The site on this DUF493 family protein, from a Myxococcales bacterium, poses a problem of mixed chemistry. Its strands lay greasy side chains next to lysines and arginines, with helices and polar loops alongside, so a binder has to cover hydrophobic surface while accommodating the charges nearby.

The target: MTSTPTPPHPRTAPSRDALLAVHDFPGEFIIKVFGPGPEQSDFNTRAAALAREVIRDEARITTRERVTPSGAKVCVTLEMHVLTVEEVEQVYARLYTLRDLLMIL

The starting antibody Fv: VH: QVQLVESGPALVKPTQTLTLTCSFSGFSKKSSGLSISWIRQPPGKALEWLALINGVDSAEYSSSLKTRLTISKDTSKSQVVLTMTNMDPVDTATYYCARSDDEGDDFALDFDLWGRGTLVTVSS VL: QPVLTQPPSASGTPGQRVTISCSGSSSIIDDGEISWYQQVPGTAPKLLIYGNFDDLSGVPDRFSGSKSATSASLAISGLQSEDEADYYCAALDISDDFNVVFGGGTKLTVL

Folding the sequences together gives this model.
Amino acid sequence: MTSTPTPPHPRTAPSRDALLAVHDFPGEFIIKVFGPGPEQSDFNTRAAALAREVIRDEARITTRERVTPSGAKVCVTLEMHVLTVEEVEQVYARLYTLRDLLMIL
Amino acid sequence: QVQLVESGPALVKPTQTLTLTCSFSGFSKKSSGLSISWIRQPPGKALEWLALINGVDSAEYSSSLKTRLTISKDTSKSQVVLTMTNMDPVDTATYYCARSDDEGDDFALDFDLWGRGTLVTVSS
Amino acid sequence: QPVLTQPPSASGTPGQRVTISCSGSSSIIDDGEISWYQQVPGTAPKLLIYGNFDDLSGVPDRFSGSKSATSASLAISGLQSEDEADYYCAALDISDDFNVVFGGGTKLTVL
């Protein structure tokens, strides 16, 4: 084994065309963000804050959390009323800056 | 009514690239929480998950195979496409596409709808 | 790689109760939900709902699931000949990288 492998799939913003094909704008949009649990990190707080940098109107965003039984992982659910596809793109772009991000759905 | 259909069957030679298409129909237009996965099963062996693409075209890949796999969605054709490079006889299997949605547990993927499967044979 | 271990086979007689185990690390089993699938030979797998069956369509209430920190079990009561199939457990793993892990499968024979 001597060759450098091709880099695997980097995380990228969602396709604008895909977003416009299946979502209405303005409309409801949900993102689930997975990371280390709150006893080991402030991931939950950072994820919610990044989304609220884009969705500044508190009436348009609700965040909720679910932590695994061991406390090791958290799912932060971002329930948003988005006005434009650009708002979704901007939320994803900020969330991808989380270095301890395990998964986004 | 609601169904998934895999393309194929396929016969490929070692080192060739496999392309499989999953056609989906009967889904509601607001299926933003729905994900499509590819799962394979070699003859007489266990199921193995390969890749997933969700409603916003975000993809995840099996860690052991991710350098060989690409998954994409063409919503205008109602298709999910998997490519797998550098095929080898050990990749001979039935390939399934399967749906999961976000109505279940946040920390689970439940595949509640499966295609019939398609046989992919990699010749020696 | 995370592994879910199942016995390769199980058997029972009609009317009896059979359990199929699925063991693994606590990071996979304790922190997630275990899904169970039935696969009749020559067909695609079918999801069996783990846990509460009140909302299920098409899955008999004699199928039930339970788990502990490192093990999950599928129980089939009132065993019937049509239950003869392969059974797989599955779990989501997001410990390092995203992965969906299936057990090795259990072939259930109805005697």
């Amino acid at each position: 084994m001597t060759s450098t492998p091709t880099p695997p799939h980097p995380r990228t913003a969602p396709s604008r065309d895909a977003l416009l094909a299946v979502h209405d704008f303005p409309g409801e949009f949900i993102i689930k963000v997975f990371g280390p649990g709150p006893e080991q990190s402030d991931f939950n707080t950072r994820a919610a804050a990044l989304a609220r940098e884009v969705i500044r109107d508190e009436a348009r965003i609700t965040t909720r959390e679910r932590v695994t039984p061991s406390g090791a992982k958290v799912c932060v659910t971002l329930e948003m009323h988005v006005l434009t596809v650009e708002e979704v793109e901007q939320v994803y772009a900020r969330l991808y800056t989380l270095r301890d991000l395990l998964m986004i759905l | 009514q609601v169904q998934l259909v895999e393309s194929g069957p396929a016969l490929v030679k070692p080192t060739q690239t496999l392309t499989l298409t999953c056609s989906f129909s009967g889904f509601s237009k607001k299926s933003s929480g729905l994900s499509i996965s590819w799962i394979r099963q070699p003859p007489g062996k266990a199921l193995e998950w390969l890749a997933l693409i969700n409603g916003v075209d975000s993809a995840e890949y099996s860690s052991s195979l991710k350098t060989r796999l690409t998954i994409s969605k063409d919503t205008s054709k109602s298709q999910v496409v998997l490519t797998m490079t550098n095929m080898d006889p050990v990749d001979t299997a039935t390939y399934y596409c399967a749906r999961s949605d976000d109505e279940g547990d946040d920390f689970a993927l439940d595949f509640d709808l499966w295609g019939r499967g398609t046989l992919v044979t990699v010749s020696s | 790689q995370p592994v879910l271990t199942q016995p390769p086979s199980a058997s029972g007689t009609p009317g009896q109760r059979v359990t199929i185990s699925c063991s693994g690390s606590s990071s996979i089993i304790d922190d997630g939900e275990i899904s169970w699938y039935q696969q009749v030979p020559g067909t695609a797998p079918k999801l069996l709902i783990y846990g509460n069956f009140d909302d299920l369509s098409g899955v008999p209430d004699r199928f039930s699931g339970s788990k502990s920190a490192t093990s999950a079990s599928l129980a089939i009561s009132g065993l019937q000949s049509e239950d003869e199939a392969d059974y797989y457990c599955a779990a989501l793993d997001i410990s390092d990288d995203f992965n969906v892990v299936f057990g090795g499968g259990t072939k259930l024979t109805v005697l």

Residues are numbered sequentially along each chain, not by an antibody numbering scheme. All structures and effects described here are model predictions, and none was tested experimentally.

VH F107V was predicted to impair binding. In the starting design, this CDR-H3 phenylalanine lay across target F34, R66, T68, V74 and C75. Valine reached only F34 and M103, and neighbouring VH D106 lost its salt bridge to target K32. The small side chain probably could not span the same surface.

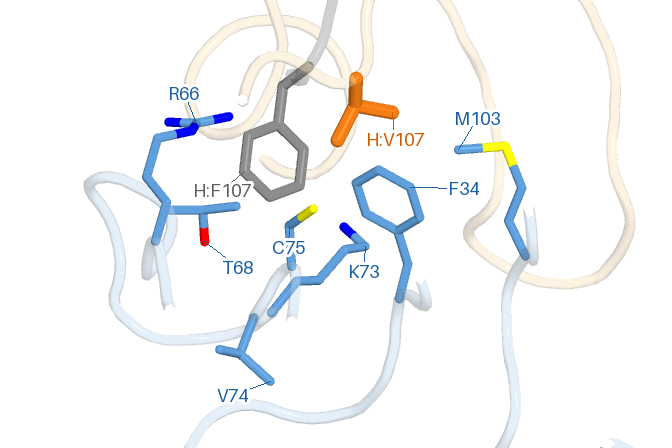
VH F107V near target F34, R66, T68 and C75, with the old side chain gray, the new one orange and target residues blue. The close-ups each come from a single predicted structure, whose polar contacts are dashed; some don't hold up in repeat predictions, and the text doesn't count them.

With VH N54I + D106Y, predicted affinity fell. I54, in CDR-H2, gained contact with target L105, but Y106 gave up the aspartate's salt bridge to K32 and its contact with C75, merely grazing F34. Removing an acid beside a lysine is a plausible cause, though the substitutions were not tried separately.

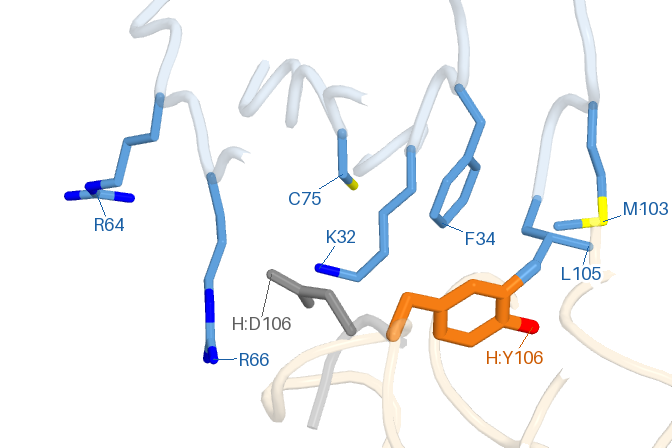
VH D106Y with target K32, F34, R66 and C75.

VH S32N + D102I was more likely to bind, by the model, and became the running best. In CDR-H1, S32 had only brushed target H23, whereas asparagine hydrogen-bonded to H23 and Y92 and rested against L105. In CDR-H3, I102 traded a backbone hydrogen bond to target K32 for packing on L105. Either substitution could have supplied the gain.

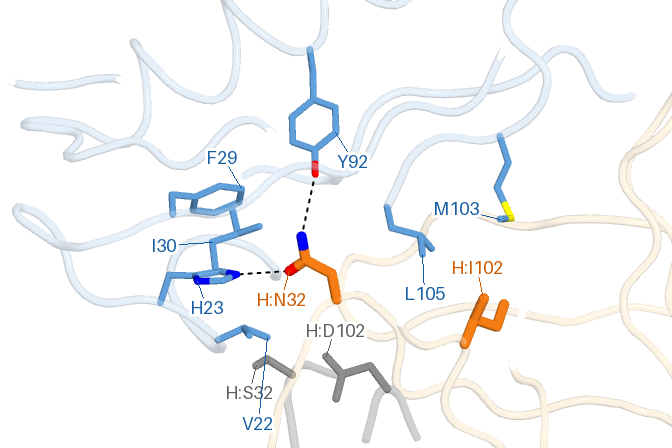
VH S32N + D102I near target H23, Y92 and L105, with the old binder overlaid on the new pose.

On this new background, VH F107V again lowered predicted affinity. The ring had touched target F34, T68 and K73, and valine kept only F34. The repeat suggests that this position needs more reach than valine offers.

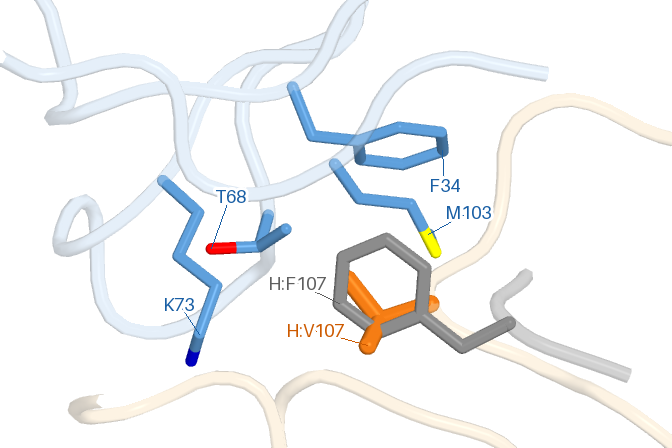
VH F107V with target F34, T68, K73 and M103.

The mutant VH D105V + VL D30G was less likely to bind, by the model. D105 in CDR-H3 had formed salt bridges with target K32, R64 and R66, and valine barely reached K32. VL position 30 only skimmed target P69 before and after, so the lost charge is the likelier explanation, even though VL E33 picked up R66.

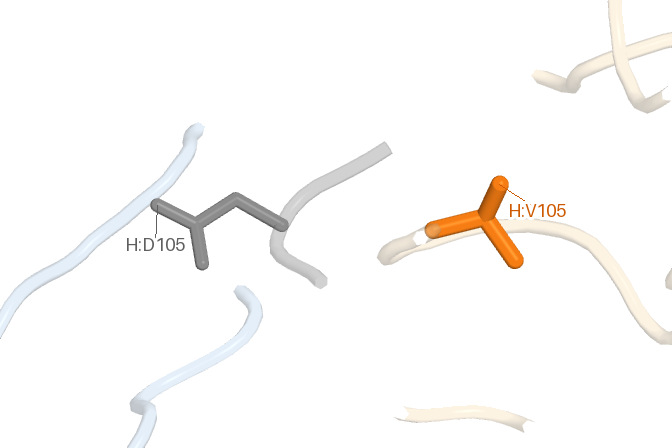
VH D105V, with the old binder overlaid on the new pose and no target residue close enough to be drawn.

Predicted affinity also dropped with VH G55P + VL I94L. Proline in CDR-H2 remained at the fringe of target A18 and V22, while leucine in CDR-L3 kept the isoleucine's contacts with F34, K73 and L102. A few neighbouring contacts shifted, but they offer no clear explanation.

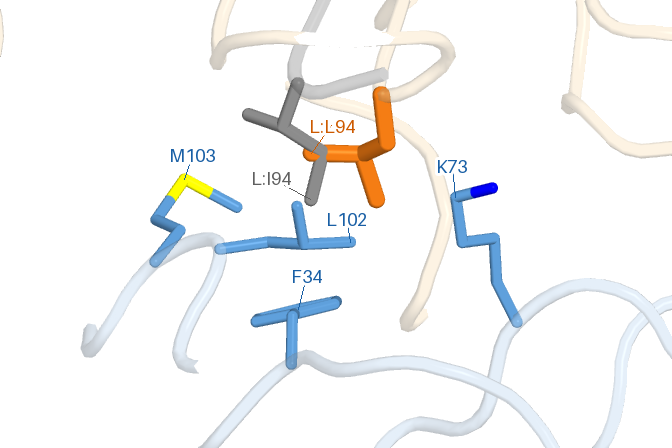
VL I94L with target F34, K73, L102 and M103.

VL D31Y + F98W was predicted to impair binding severely. D31 in CDR-L1 had hydrogen-bonded to target T68 and to both the side chain and backbone of S70. Tyrosine lay against T68 without those bonds, while W98 in CDR-L3 touched M103 as phenylalanine had. The lost polar bonds look responsible, although the bulkier tryptophan may have contributed.

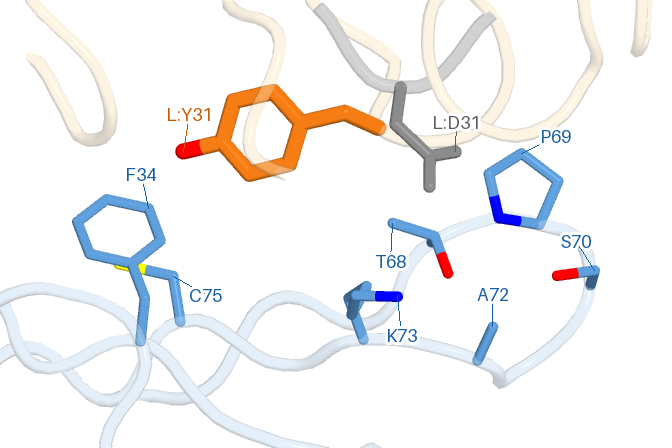
VL D31Y beside target T68, P69, S70 and K73.

For VH D105A + VL I94L, the model put affinity below that of the running best. Alanine, like valine, could not keep the salt bridges to target K32, R64 and R66. This time L94 also slipped off F34 and L102, retaining only K73, so both substitutions may have hurt.

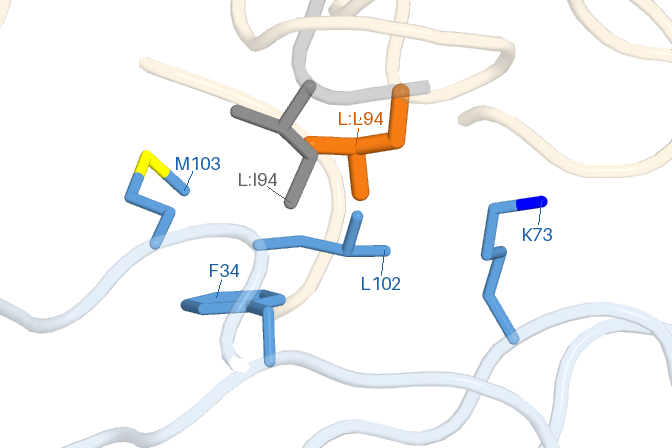
VL I94L against target F34, K73, L102 and M103.

Predicted affinity fell sharply with VL D31R + D96N. Arginine lost the hydrogen bonds to target T68 and S70, and put a positive charge near K73. Position 96 in CDR-L3 went from a faint touch on target L102 to no steady contact. Together with the tyrosine mutant, this points toward a need for an acid at VL 31.

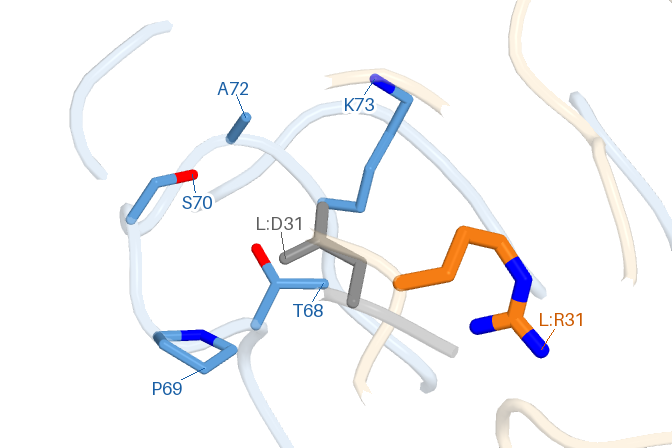
VL D31R with target T68, S70 and K73.

VH K29V + VL E33D was predicted to improve binding, and it took over as the running best. Neither original residue had held a steady contact. V29 in CDR-H1 just grazed target V22, while D33 in CDR-L1 made a salt bridge to R66, perhaps because the shorter acid held its charge in place better. VH N32 also exchanged its bond to target H23 for one to the L105 backbone, so the salt bridge may not be the whole story.

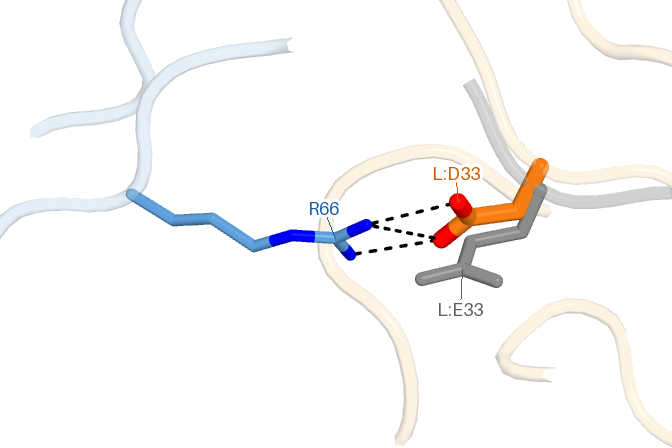
VL E33D and target R66, with the old binder overlaid on the new pose.

Predicted affinity rose again with VH S58I, which was carried forward. The CDR-H2 serine had scarcely touched target P14, but isoleucine packed against P14, Y92 and L105. As the only substitution, it earns the credit, probably for covering a hydrophobic patch that serine left open. The gain came despite lost contacts with target R11.

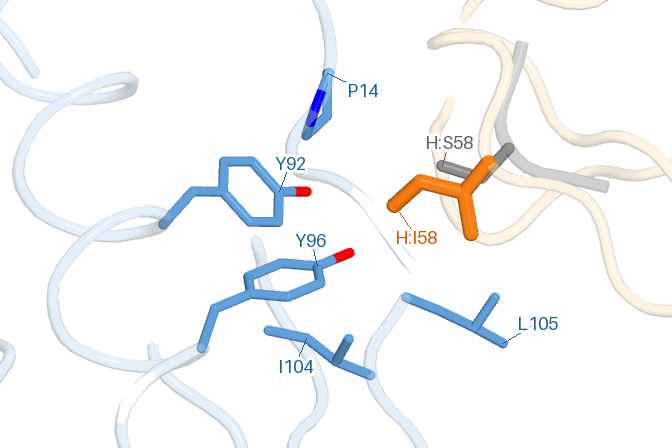
VH S58I with target P14, Y92 and L105.

VH D106E left predicted affinity about unchanged and was not kept. Glutamate preserved the salt bridge to target K32 and added bridges to R64 and R66. Either acid seems to serve here, and the extra ion pairs brought no evident benefit.

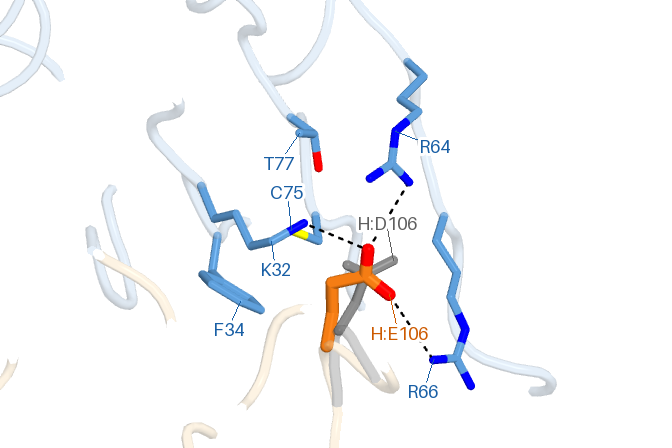
VH D106E among target K32, R64 and R66.

By the model, VH N32F + Y61E was less likely to bind. Phenylalanine packed on target H23, F29 and I30, but could not make the asparagine's hydrogen bonds to Y92 and the backbones of I30 and L105. In CDR-H2, E61 largely let go of target H9, and the backbone bonds from framework VH K66 and L69 to H9 vanished too. Either loss could account for the result.

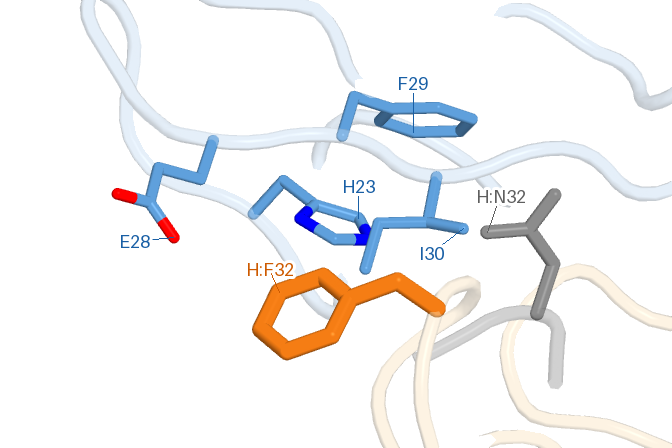
VH N32F near target H23, F29 and I30, with the old binder overlaid on the new pose.

VH G55D + VL S95F made little difference to predicted binding, so the running best stood. D55 gained a hydrogen bond to target H23, and F95 in CDR-L3 leaned on K73, where glycine and serine had made only glancing contacts. Meanwhile VH N32 lost its hold on target F29, Y92 and L105, which may have offset the gains.

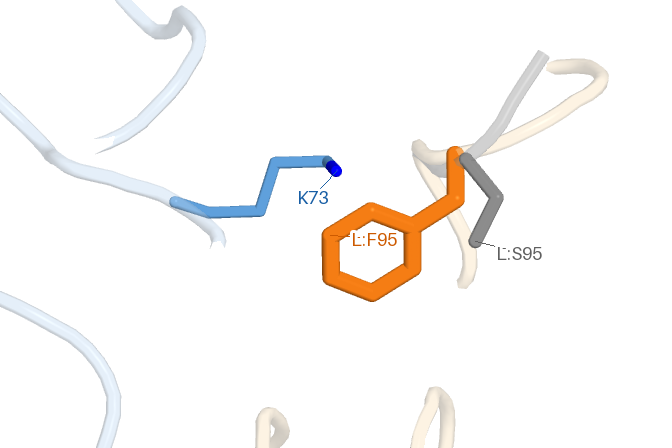
VL S95F beside target K73.

Predicted affinity held roughly steady with VL D31E + F98I, which was also set aside. Glutamate retained hydrogen bonds to target T68 and S70 and the salt bridge to K73, and I98 still touched M103. This supports the inference that VL 31 needs a carboxylate, while VL 98 can do without an aromatic ring.

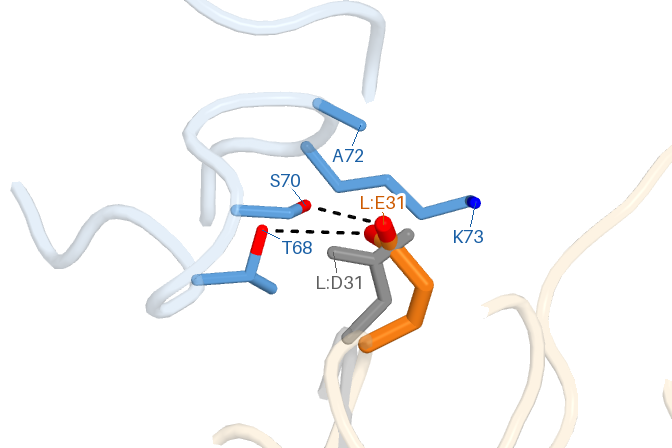
VL D31E with target T68, S70 and K73.

VH V29P + I102S was about neutral in the model and was not adopted. Proline grazed target V22 as valine had. Serine gave up packing on K32 and L105 but restored a backbone hydrogen bond to K32. Isoleucine thus looks dispensable here, hinting that N32 mattered more in the earlier pair.

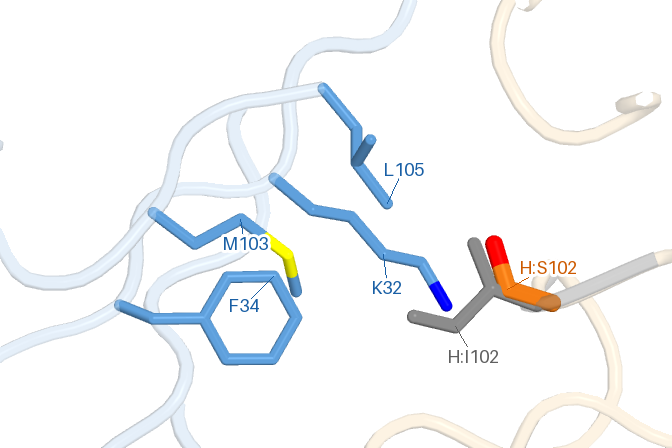
VH I102S with target K32 and L105.

The best design overall was the one reached with VH S58I, carrying VH K29V + S32N + S58I + D102I and VL E33D. The model rated it far more likely to bind than the start and was confident in its interface.

Its sequence: VH: QVQLVESGPALVKPTQTLTLTCSFSGFSVKSNGLSISWIRQPPGKALEWLALINGVDIAEYSSSLKTRLTISKDTSKSQVVLTMTNMDPVDTATYYCARSDIEGDDFALDFDLWGRGTLVTVSS VL: QPVLTQPPSASGTPGQRVTISCSGSSSIIDDGDISWYQQVPGTAPKLLIYGNFDDLSGVPDRFSGSKSATSASLAISGLQSEDEADYYCAALDISDDFNVVFGGGTKLTVL

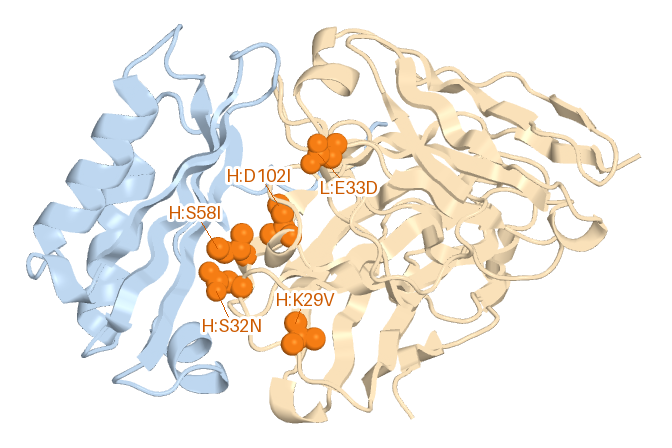
The final complex, with the target pale blue, the binder pale orange and side chains that differ from the start as orange spheres.

For this target, the predictions favor hydrophobic side chains on the greasy patches and acids facing the basic residues. The clearest evidence, from single substitutions, supports a large ring at VH 107 over target F34 and its neighbours, and isoleucine at VH 58 against P14, Y92 and L105. Paired substitutions suggest keeping acids at VH 105 and 106 and aspartate at VL 33 for the target's K32 and R66, an acid at VL 31 for T68, S70 and K73, and asparagine at VH 32 for Y92 and the nearby backbone. VL I94 on target F34 and VH Y61 on target H9 are also worth retaining, on less direct evidence.

The predictions argue against shrinking VH 107 to valine, replacing the CDR-H3 acids at 105 and 106 with uncharged residues, and above all putting tyrosine or arginine at VL 31. VH 29, VH 102 and VL 98 appear more forgiving, and added contacts alone did not guarantee higher predicted affinity.